Side-chain swaps in a minibinder against a bacterial YdhG-like protein

A tryptophan on a loop is the most distinctive residue of this site on a bacterial YdhG-like domain-containing protein. Beside it lies a patch of strand surface, bordered by lysines and arginines. The structures and binding effects described here all come from computer prediction, so they are plausible estimates rather than measurements.

Target sequence: MTNRSDAVERFLRELEHSRKDEVESLRSAILAAHSGISERIKWNAPSFCFKGDDRVTFKLKPRDCVQLIFHRGAKVKSAGGFSFEDRSGLLTWAAEDRAVVTLRDMKDVTAKQAALVQVVVHWMEATSA

Starting minibinder, 63 residues: SNNTTVDDFDDFDDAYKYIKELPDDKKLKEEFFNALMLAALLQGDEIYEQKIAELEKEIDALQ

Predicted complex (target, then binder):
């Protein structure tokens, strides 16, 4: 796994979270979805990067729920004119250019994983133009 | 830009303090405000909503 980070490995090893297996499953699936995806720790959470910028980041509070935050990173100045076609139905929008996917347990991860990795890649490609 | 970028912050409180200490330049503060909003979403603390609303009003009042 050439796109795995030792910092993320240490973070996950030390993580106290009831859904740790779900986090690991999602991490592995996302990293495998595209060779251009990398990972780091940012905002005290595992964050997936594409073309050098954070794009999809775990939200691991509360400690019994797993969320993925779809965003355009810290450098984008405004949401004006942003649009994204969500064919998956998985995204819940928190702002014009920020969305959330919630994964509550392993059954939920298994049911959503194929669509989730597709929308992660589409998000990363669409926001890196 | 200055020596600090939006990527330098790992949490809400650091970004909030930095924005408060910036010169009263609306576009400059708006640049870092988007990073603050992202940090608030990722960290999920309800107290941030009030701080965000107050800061947004301050920035909107700038020239």
């Amino acid at each position: 796994m050439t796109n795995r980070s030792d910092a993320v490995e240490r973070f996950l090893r030390e993580l106290e979270h009831s859904r740790k297996d779900e986090v690991e499953s999602l991490r592995s699936a996302i990293l495998a979805a595209h060779s251009g995806i990398s990972e780091r720790i940012k905002w005290n959470a595992p964050s997936f990067c594409f073309k050098g910028d954070d794009r999809v980041t775990f939200k691991l509070k509360p400690r019994d729920c797993v969320q993925l935050i779809f965003h355009r990173g810290a450098k984008v100045k405004s949401a004006g004119g942003f649009s994204f076609e969500d064919r998956s139905g998985l995204l819940t929008w928190a702002a014009e250019d920020r969305a959330v996917v919630t994964l509550r347990d392993m059954k939920d991860v298994t049911a959503k994983q194929a669509a989730l990795v597709q929308v992660v890649v589409h998000w990363m490609e669409a926001t890196s133009a | 830009s200055n020596n600090t970028t939006v990527d330098d912050f790992d949490d809400f409180d650091d970004a909030y303090k930095y924005i408060k200490e910036l010169p009263d330049d609306k576009k400059l503060k708006e640049e870092f405000f988007n990073a603050l909003m992202l940090a608030a979403l990722l960290q999920g603390d309800e107290i941030y909503e009030q701080k965000i609303a107050e800061l947004e009003k301050e920035i909107d009042a700038l020239q």

The binder sets its second helix against the site, with Leu38, Leu41 and Leu42 covering the surface around the target's Trp43, Ile69 and Arg98. A binder loop, from Val6 to Asp10, runs past target Lys42 and Lys75. Each step makes one or more swaps in the working design, meaning the best binder so far, and is judged against it.

We begin with M37W, on the second helix, where the methionine only grazes target Arg98. Predicted affinity is about the same, and the methionine stays. The tryptophan does rest against Arg98, but a salt bridge to target Lys77 appears while another to Lys75 disappears, so gains and losses may cancel.

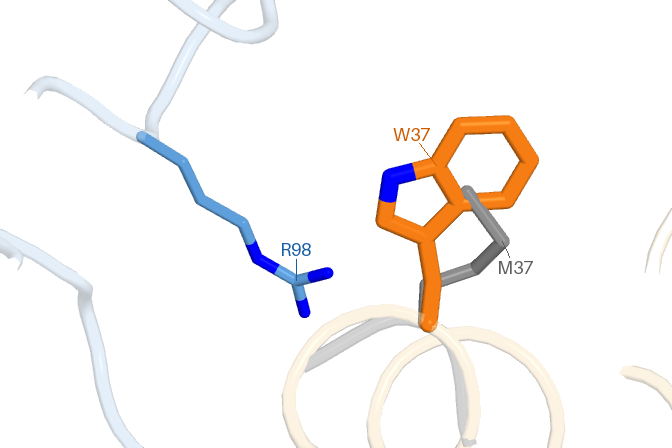
M37W beside target Arg98, with the old side chain in gray, the new one in orange and the target's residues in blue. These views use one predicted model apiece and draw its polar contacts as dashes; only those that persist from model to model count as bonds in the text.

Next comes E30K+N34R, on the same helix. Glu30 has no lasting partner, while Asn34 hydrogen bonds to the backbone of target Val76 and Lys77 and, through its own backbone, to Arg98. Predicted binding hardly changes, so neither swap is kept. Lys30 also finds no partner, and Arg34 pairs with target Asp97. The binder shifts, shedding loop contacts and making others, which looks like an exchange between comparable arrangements.

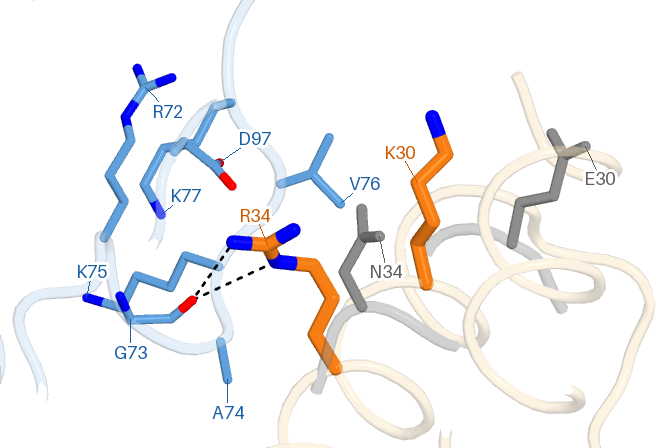
E30K+N34R, with target Arg72 through Lys77 and Asp97.

L38F changes a helix leucine nestled among target Trp43, His71, Gly73 and Arg98. Predicted binding is far weaker, and the leucine is retained. The variant cannot be placed reliably on the target, so there are no new contacts to read. A rigid phenyl ring is probably too bulky for this recess.

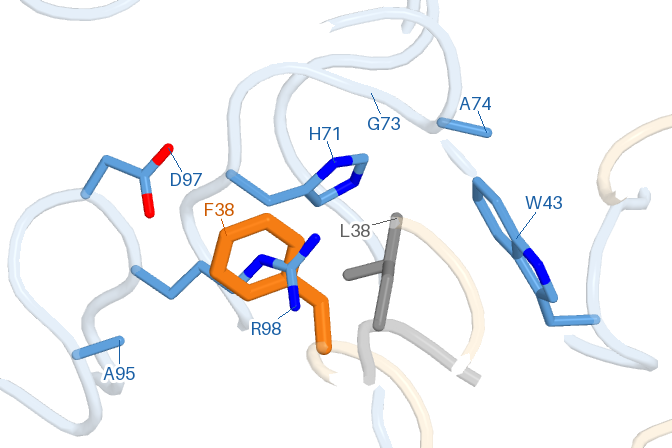
L38F laid onto the earlier design's pose, among target Trp43, His71, Gly73 and Arg98.

A turn along the helix, L42I alters the leucine that lies against target Trp43, Thr57 and Ile69. Predicted affinity is much higher, and this becomes the working design. Isoleucine touches the same residues, so its branch near the backbone may simply fit them better. Elsewhere, binder Asp10 trades its salt bridge to target Lys42 for a backbone hydrogen bond with Trp43, and binder Asp45 reaches target Lys61.

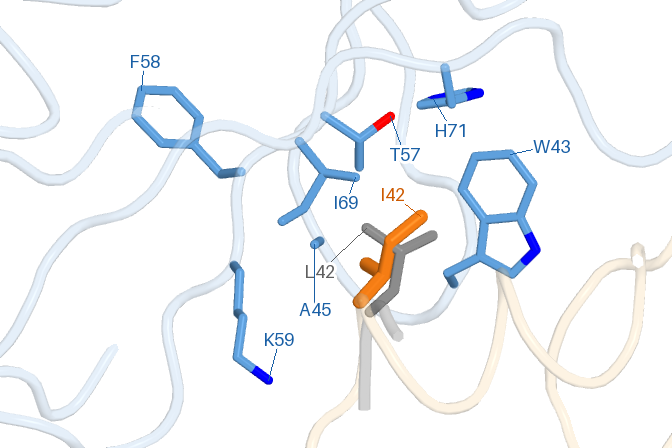
L42I, with target Trp43, Thr57, Ile69 and their neighbours.

N34D puts a charge on the helix asparagine, which in this design makes only a backbone hydrogen bond to target Arg98. The result is lower predicted affinity, and the swap is dropped. Aspartate keeps that bond and adds nothing, so the charge may be paying a cost for sitting at the interface without a partner.

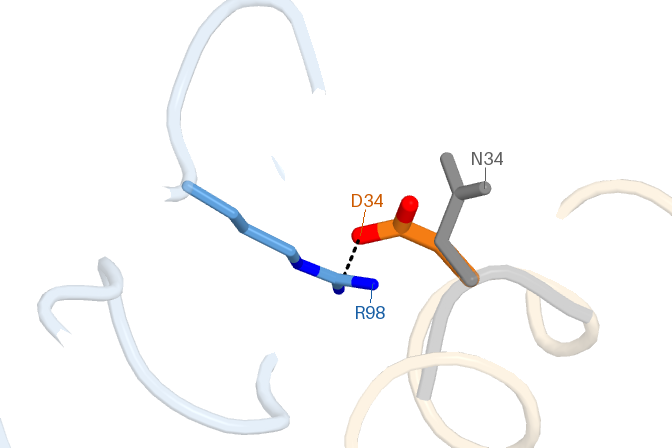
N34D beside target Arg98.

A39I enlarges a helix alanine that just brushes target Trp43. Predicted binding is far stronger, and Ile39 joins the working design. The larger side chain settles against the tryptophan, plausibly burying ring surface that a methyl group leaves exposed. The binder loop adjusts too: the Phe9 backbone bonds to target Trp43, and Asp10 recovers its salt bridge with target Lys42, although the Asp45 bridge is lost.

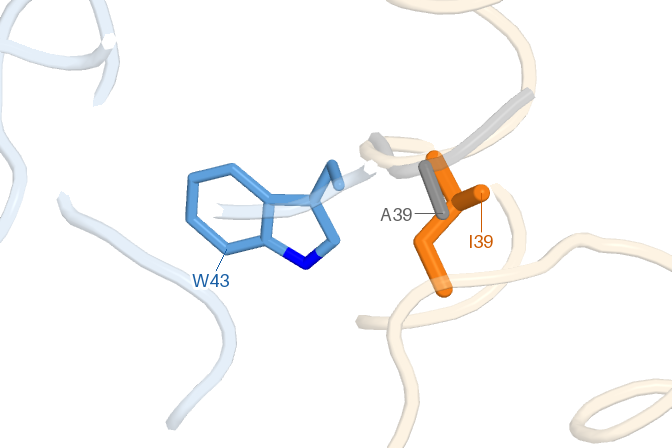
A39I beside target Trp43.

In the loop, D7E lengthens an aspartate that pairs with target Arg40, bonds through its backbone to Lys42 and sits near the like charge of Asp54. Predicted affinity is essentially unchanged, and Asp7 stays. Glutamate keeps the backbone bond and leans on target Lys75. It leaves both the attraction and the repulsion behind, which may even out.

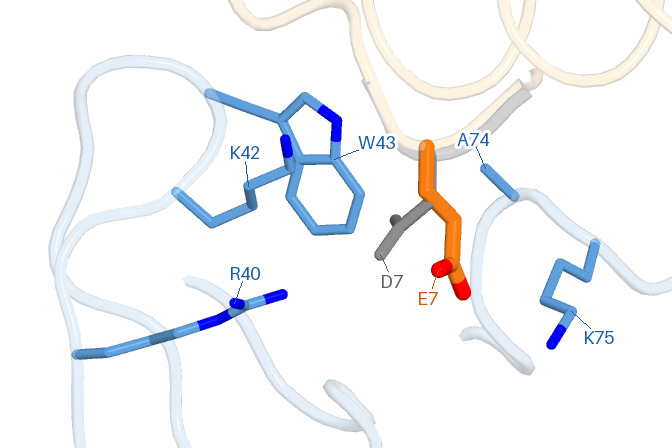
D7E, with target Arg40, Lys42 and Lys75.

M37K returns to the methionine at the fringe of target Arg98. There is no real change in predicted binding, and the swap is left out. Lysine makes equally faint contact. With tryptophan also neutral here, the position seems too peripheral for size or charge to matter much.

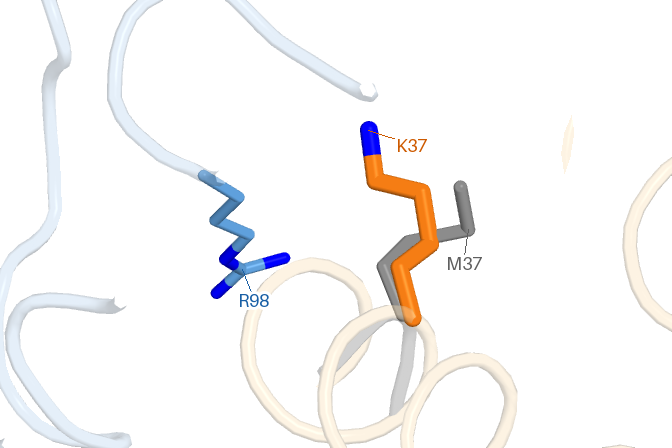
M37K beside target Arg98.

N34D is now tried with Ile39 in place, where Asn34 hydrogen bonds to target Arg98 through both backbone and side chain. Predicted affinity holds level, so the working design keeps asparagine. The aspartate retains the backbone bond and forms a salt bridge with Arg98. Having a partner may be why the charge carries no penalty this time.

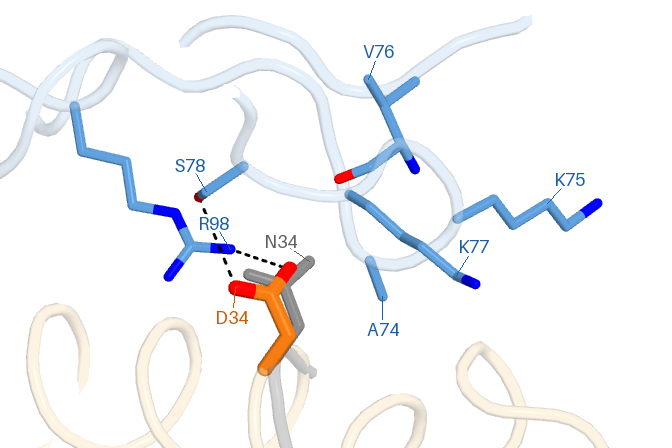
N34D, with target Ala74 through Ser78 and Arg98.

D45E lies in the loop after the second helix, where the aspartate now has no persistent contact. Predicted binding is much as before, and Asp45 remains. The longer glutamate reaches target Lys61, but a salt bridge at the rim probably gains little over leaving both charges in water.

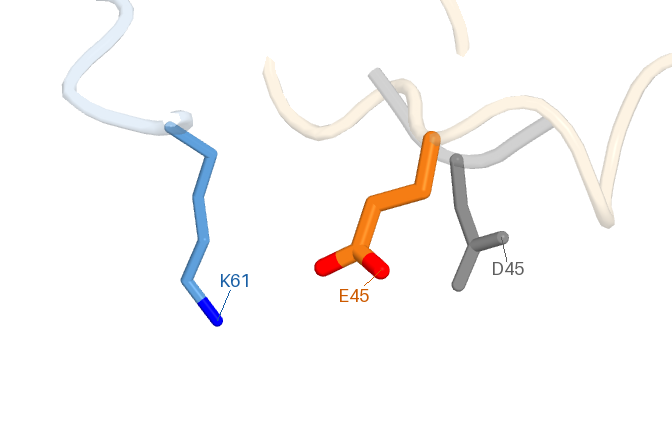
D45E beside target Lys61.

D8Y replaces a loop aspartate that only skims target Lys42. Predicted affinity is much lower, and the swap is discarded. Tyrosine finds no stable partner, while binder Val6 lets go of target Ala74 and Lys75 and binder Asp10 stops lying against Lys42. Asp8 may therefore help the loop hold its shape despite touching so little.

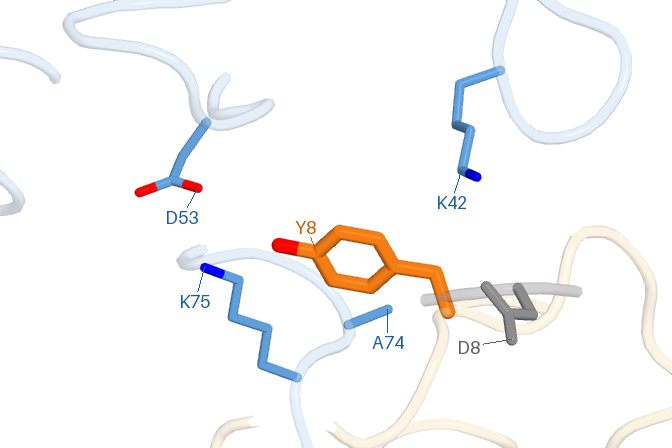
D8Y, with target Lys42, Asp53, Ala74 and Lys75.

L41W+I42S changes adjacent helix residues. Leu41 rests on target Ile69, Ala94 and Arg98, with its backbone bonded to Lys59, and Ile42 sits against Trp43, Thr57 and Ile69. The pair gives far weaker predicted binding and is not kept. No dependable bound arrangement emerges. Tryptophan could crowd the surface and serine could leave a hollow, but their effects cannot be separated.

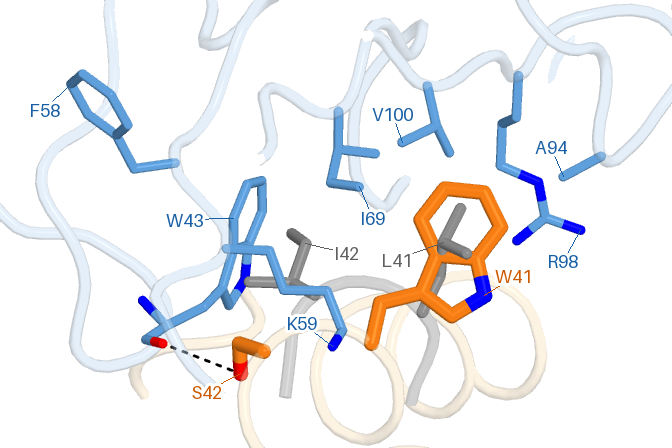
L41W+I42S, with target Trp43, Lys59, Ile69, Ala94 and Arg98.

I42Y changes only the isoleucine, in its niche between target Trp43, Thr57 and Ile69. Predicted affinity is far lower, so Ile42 stays. The binder's position becomes uncertain, and the likeliest reading is that a long ring with a polar tip does not fit a space suited to a compact aliphatic group.

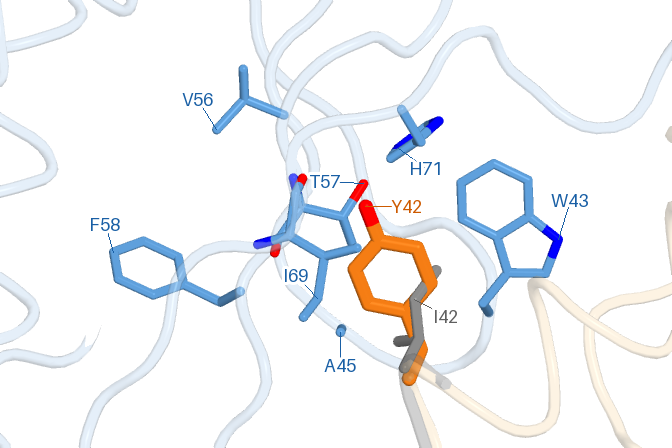
I42Y laid onto the earlier design's pose, with target Trp43, Thr57, Ile69 and His71.

D10W+D11S removes neighbouring loop charges. Asp10 lies against target Lys42 and Trp43, forming a salt bridge with the lysine and a hydrogen bond to the tryptophan's backbone, whereas Asp11 scarcely meets target Asn44. Predicted binding comes out much weaker, and both aspartates are retained. Trp10 lies on target Ile41 and Asn44 instead, and Ser11 holds nothing. The lost polar contacts of Asp10 are a likely cause, though D11S may contribute.

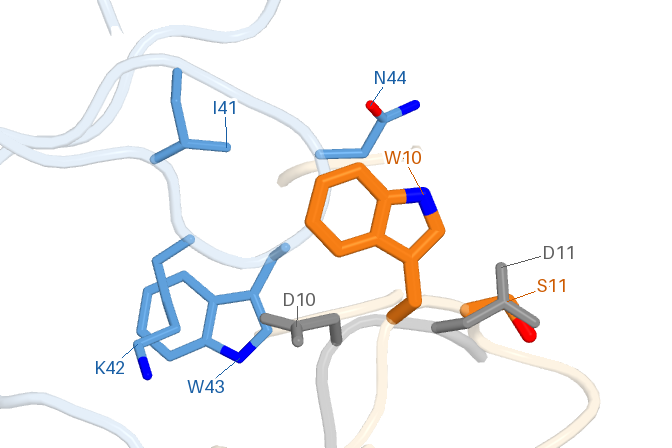
D10W+D11S, with target Ile41 through Asn44.

D10L+G44Y pairs another replacement of that aspartate, the partner of target Lys42 and Trp43, with a swap at a loop glycine lightly touching target Lys59. Predicted affinity is much lower, and neither is adopted. Leu10 merely grazes Trp43, Tyr44 hardly reaches target Lys59 and Lys61, and binder Leu41 comes off Arg98. Leucine cannot replace a carboxylate's bonds, but losing a flexible glycine at the helix end could also hurt.

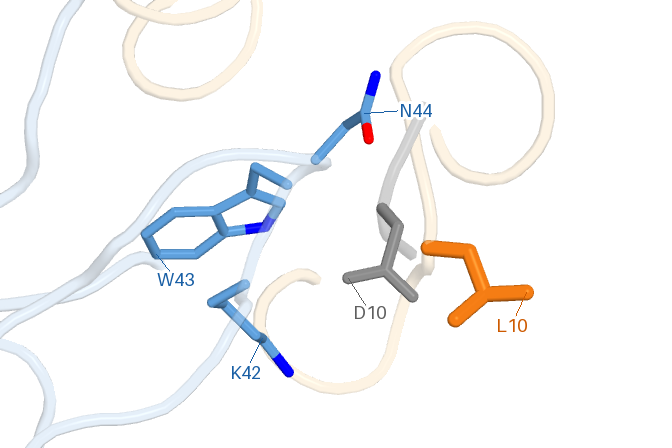
D10L, with target Lys42, Trp43 and Asn44.

I42Q puts an amide where the isoleucine meets target Trp43, Thr57 and Ile69. Far weaker predicted binding follows, and the working design is unchanged. No trustworthy placement is found for this variant. Glutamine is near isoleucine in size, which suggests that the niche also needs a nonpolar occupant.

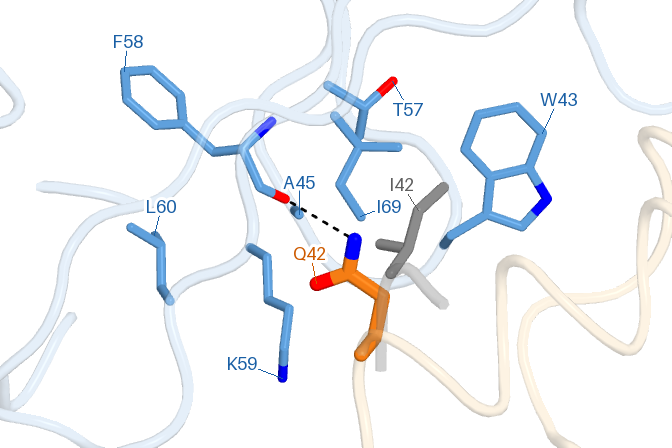
I42Q, with target Trp43, Thr57, Ile69 and nearby residues.

N34V+L38W changes the asparagine bonded to target Arg98 and the leucine enclosed by Trp43, His71, Gly73 and Arg98. Predicted affinity is far lower, and both swaps are set aside. Val34 touches target Val76, and Trp38 spreads over Trp43, Ile69, His71, Ala74 and Arg98. Meanwhile binder Leu41 loses Ile69, and Asp10 loses its bond to the Trp43 backbone. The big ring may displace its neighbours, consistent with L38F, though the valine could share the blame.

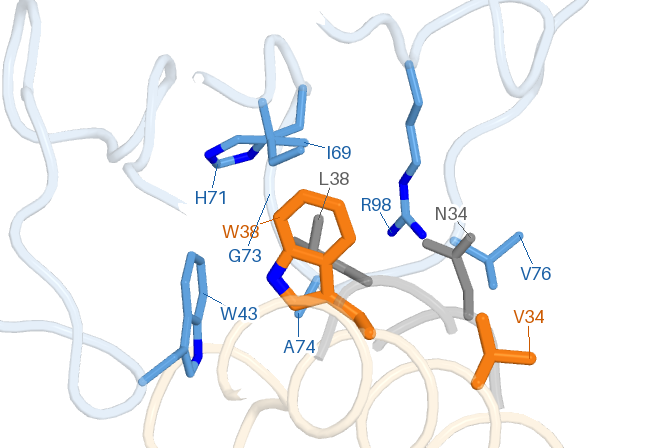
N34V+L38W, with target Trp43, Ile69, His71, Val76 and Arg98.

V6P+N34D combines a swap at the loop valine, which lies on target Ala74 and Lys75, with one at the asparagine bonded to Arg98. Predicted binding is stronger, and both are carried forward. Pro6 rests on target Val76, Asp34 forms salt bridges with target Lys77 and Arg98, and binder Asp7 gains contact with Ala74. Since N34D alone is neutral on this same design, the proline appears to matter, either by itself or together with the aspartate. It may stiffen the binder loop in a useful position.

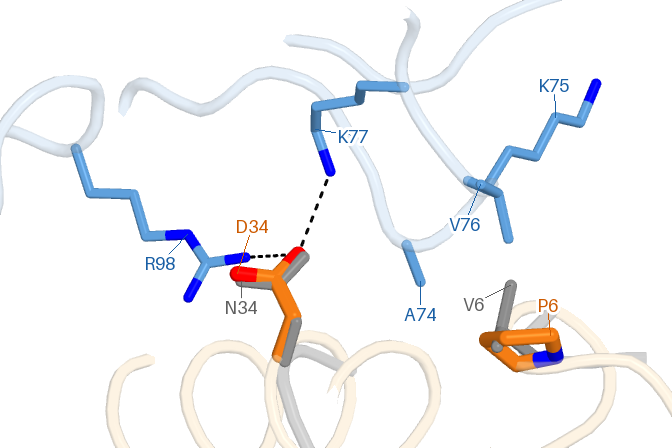
V6P+N34D, with target Ala74 through Lys77 and Arg98.

The best design overall carries V6P+N34D+A39I+L42I. Its predicted affinity is much higher than that of the start, and its interface is modelled with confidence.

Final sequence: SNNTTPDDFDDFDDAYKYIKELPDDKKLKEEFFDALMLIALIQGDEIYEQKIAELEKEIDALQ

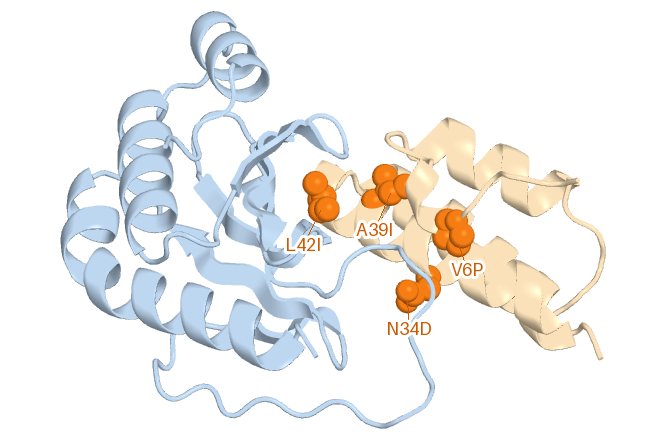
The whole final complex, with the target in pale blue, the binder in pale orange and the side chains that differ from the start as orange spheres.

What the predictions favor against this target is a closely fitted aliphatic helix face around Trp43 and the adjoining strands. On the binder, that means leucine at 38, isoleucine at 39 and 42, and probably leucine at 41, which is never varied alone. Shape matters as well as hydrophobicity, since isoleucine at 42 far outdoes its isomer. Aromatic rings at 38 or 42 and polar side chains at 42 are best avoided.

Around that core, the predictions favor an acidic binder loop whose backbone bonds to target Lys42 and Trp43, with Asp8 and Asp10 preserved rather than traded for bulky side chains. Aspartate at binder position 34, facing target Lys77 and Arg98, is favored together with proline at 6, but not by itself. Binder positions 7, 37 and 45 tolerate the swaps tried, and an extra contact there brings no clear gain in predicted affinity.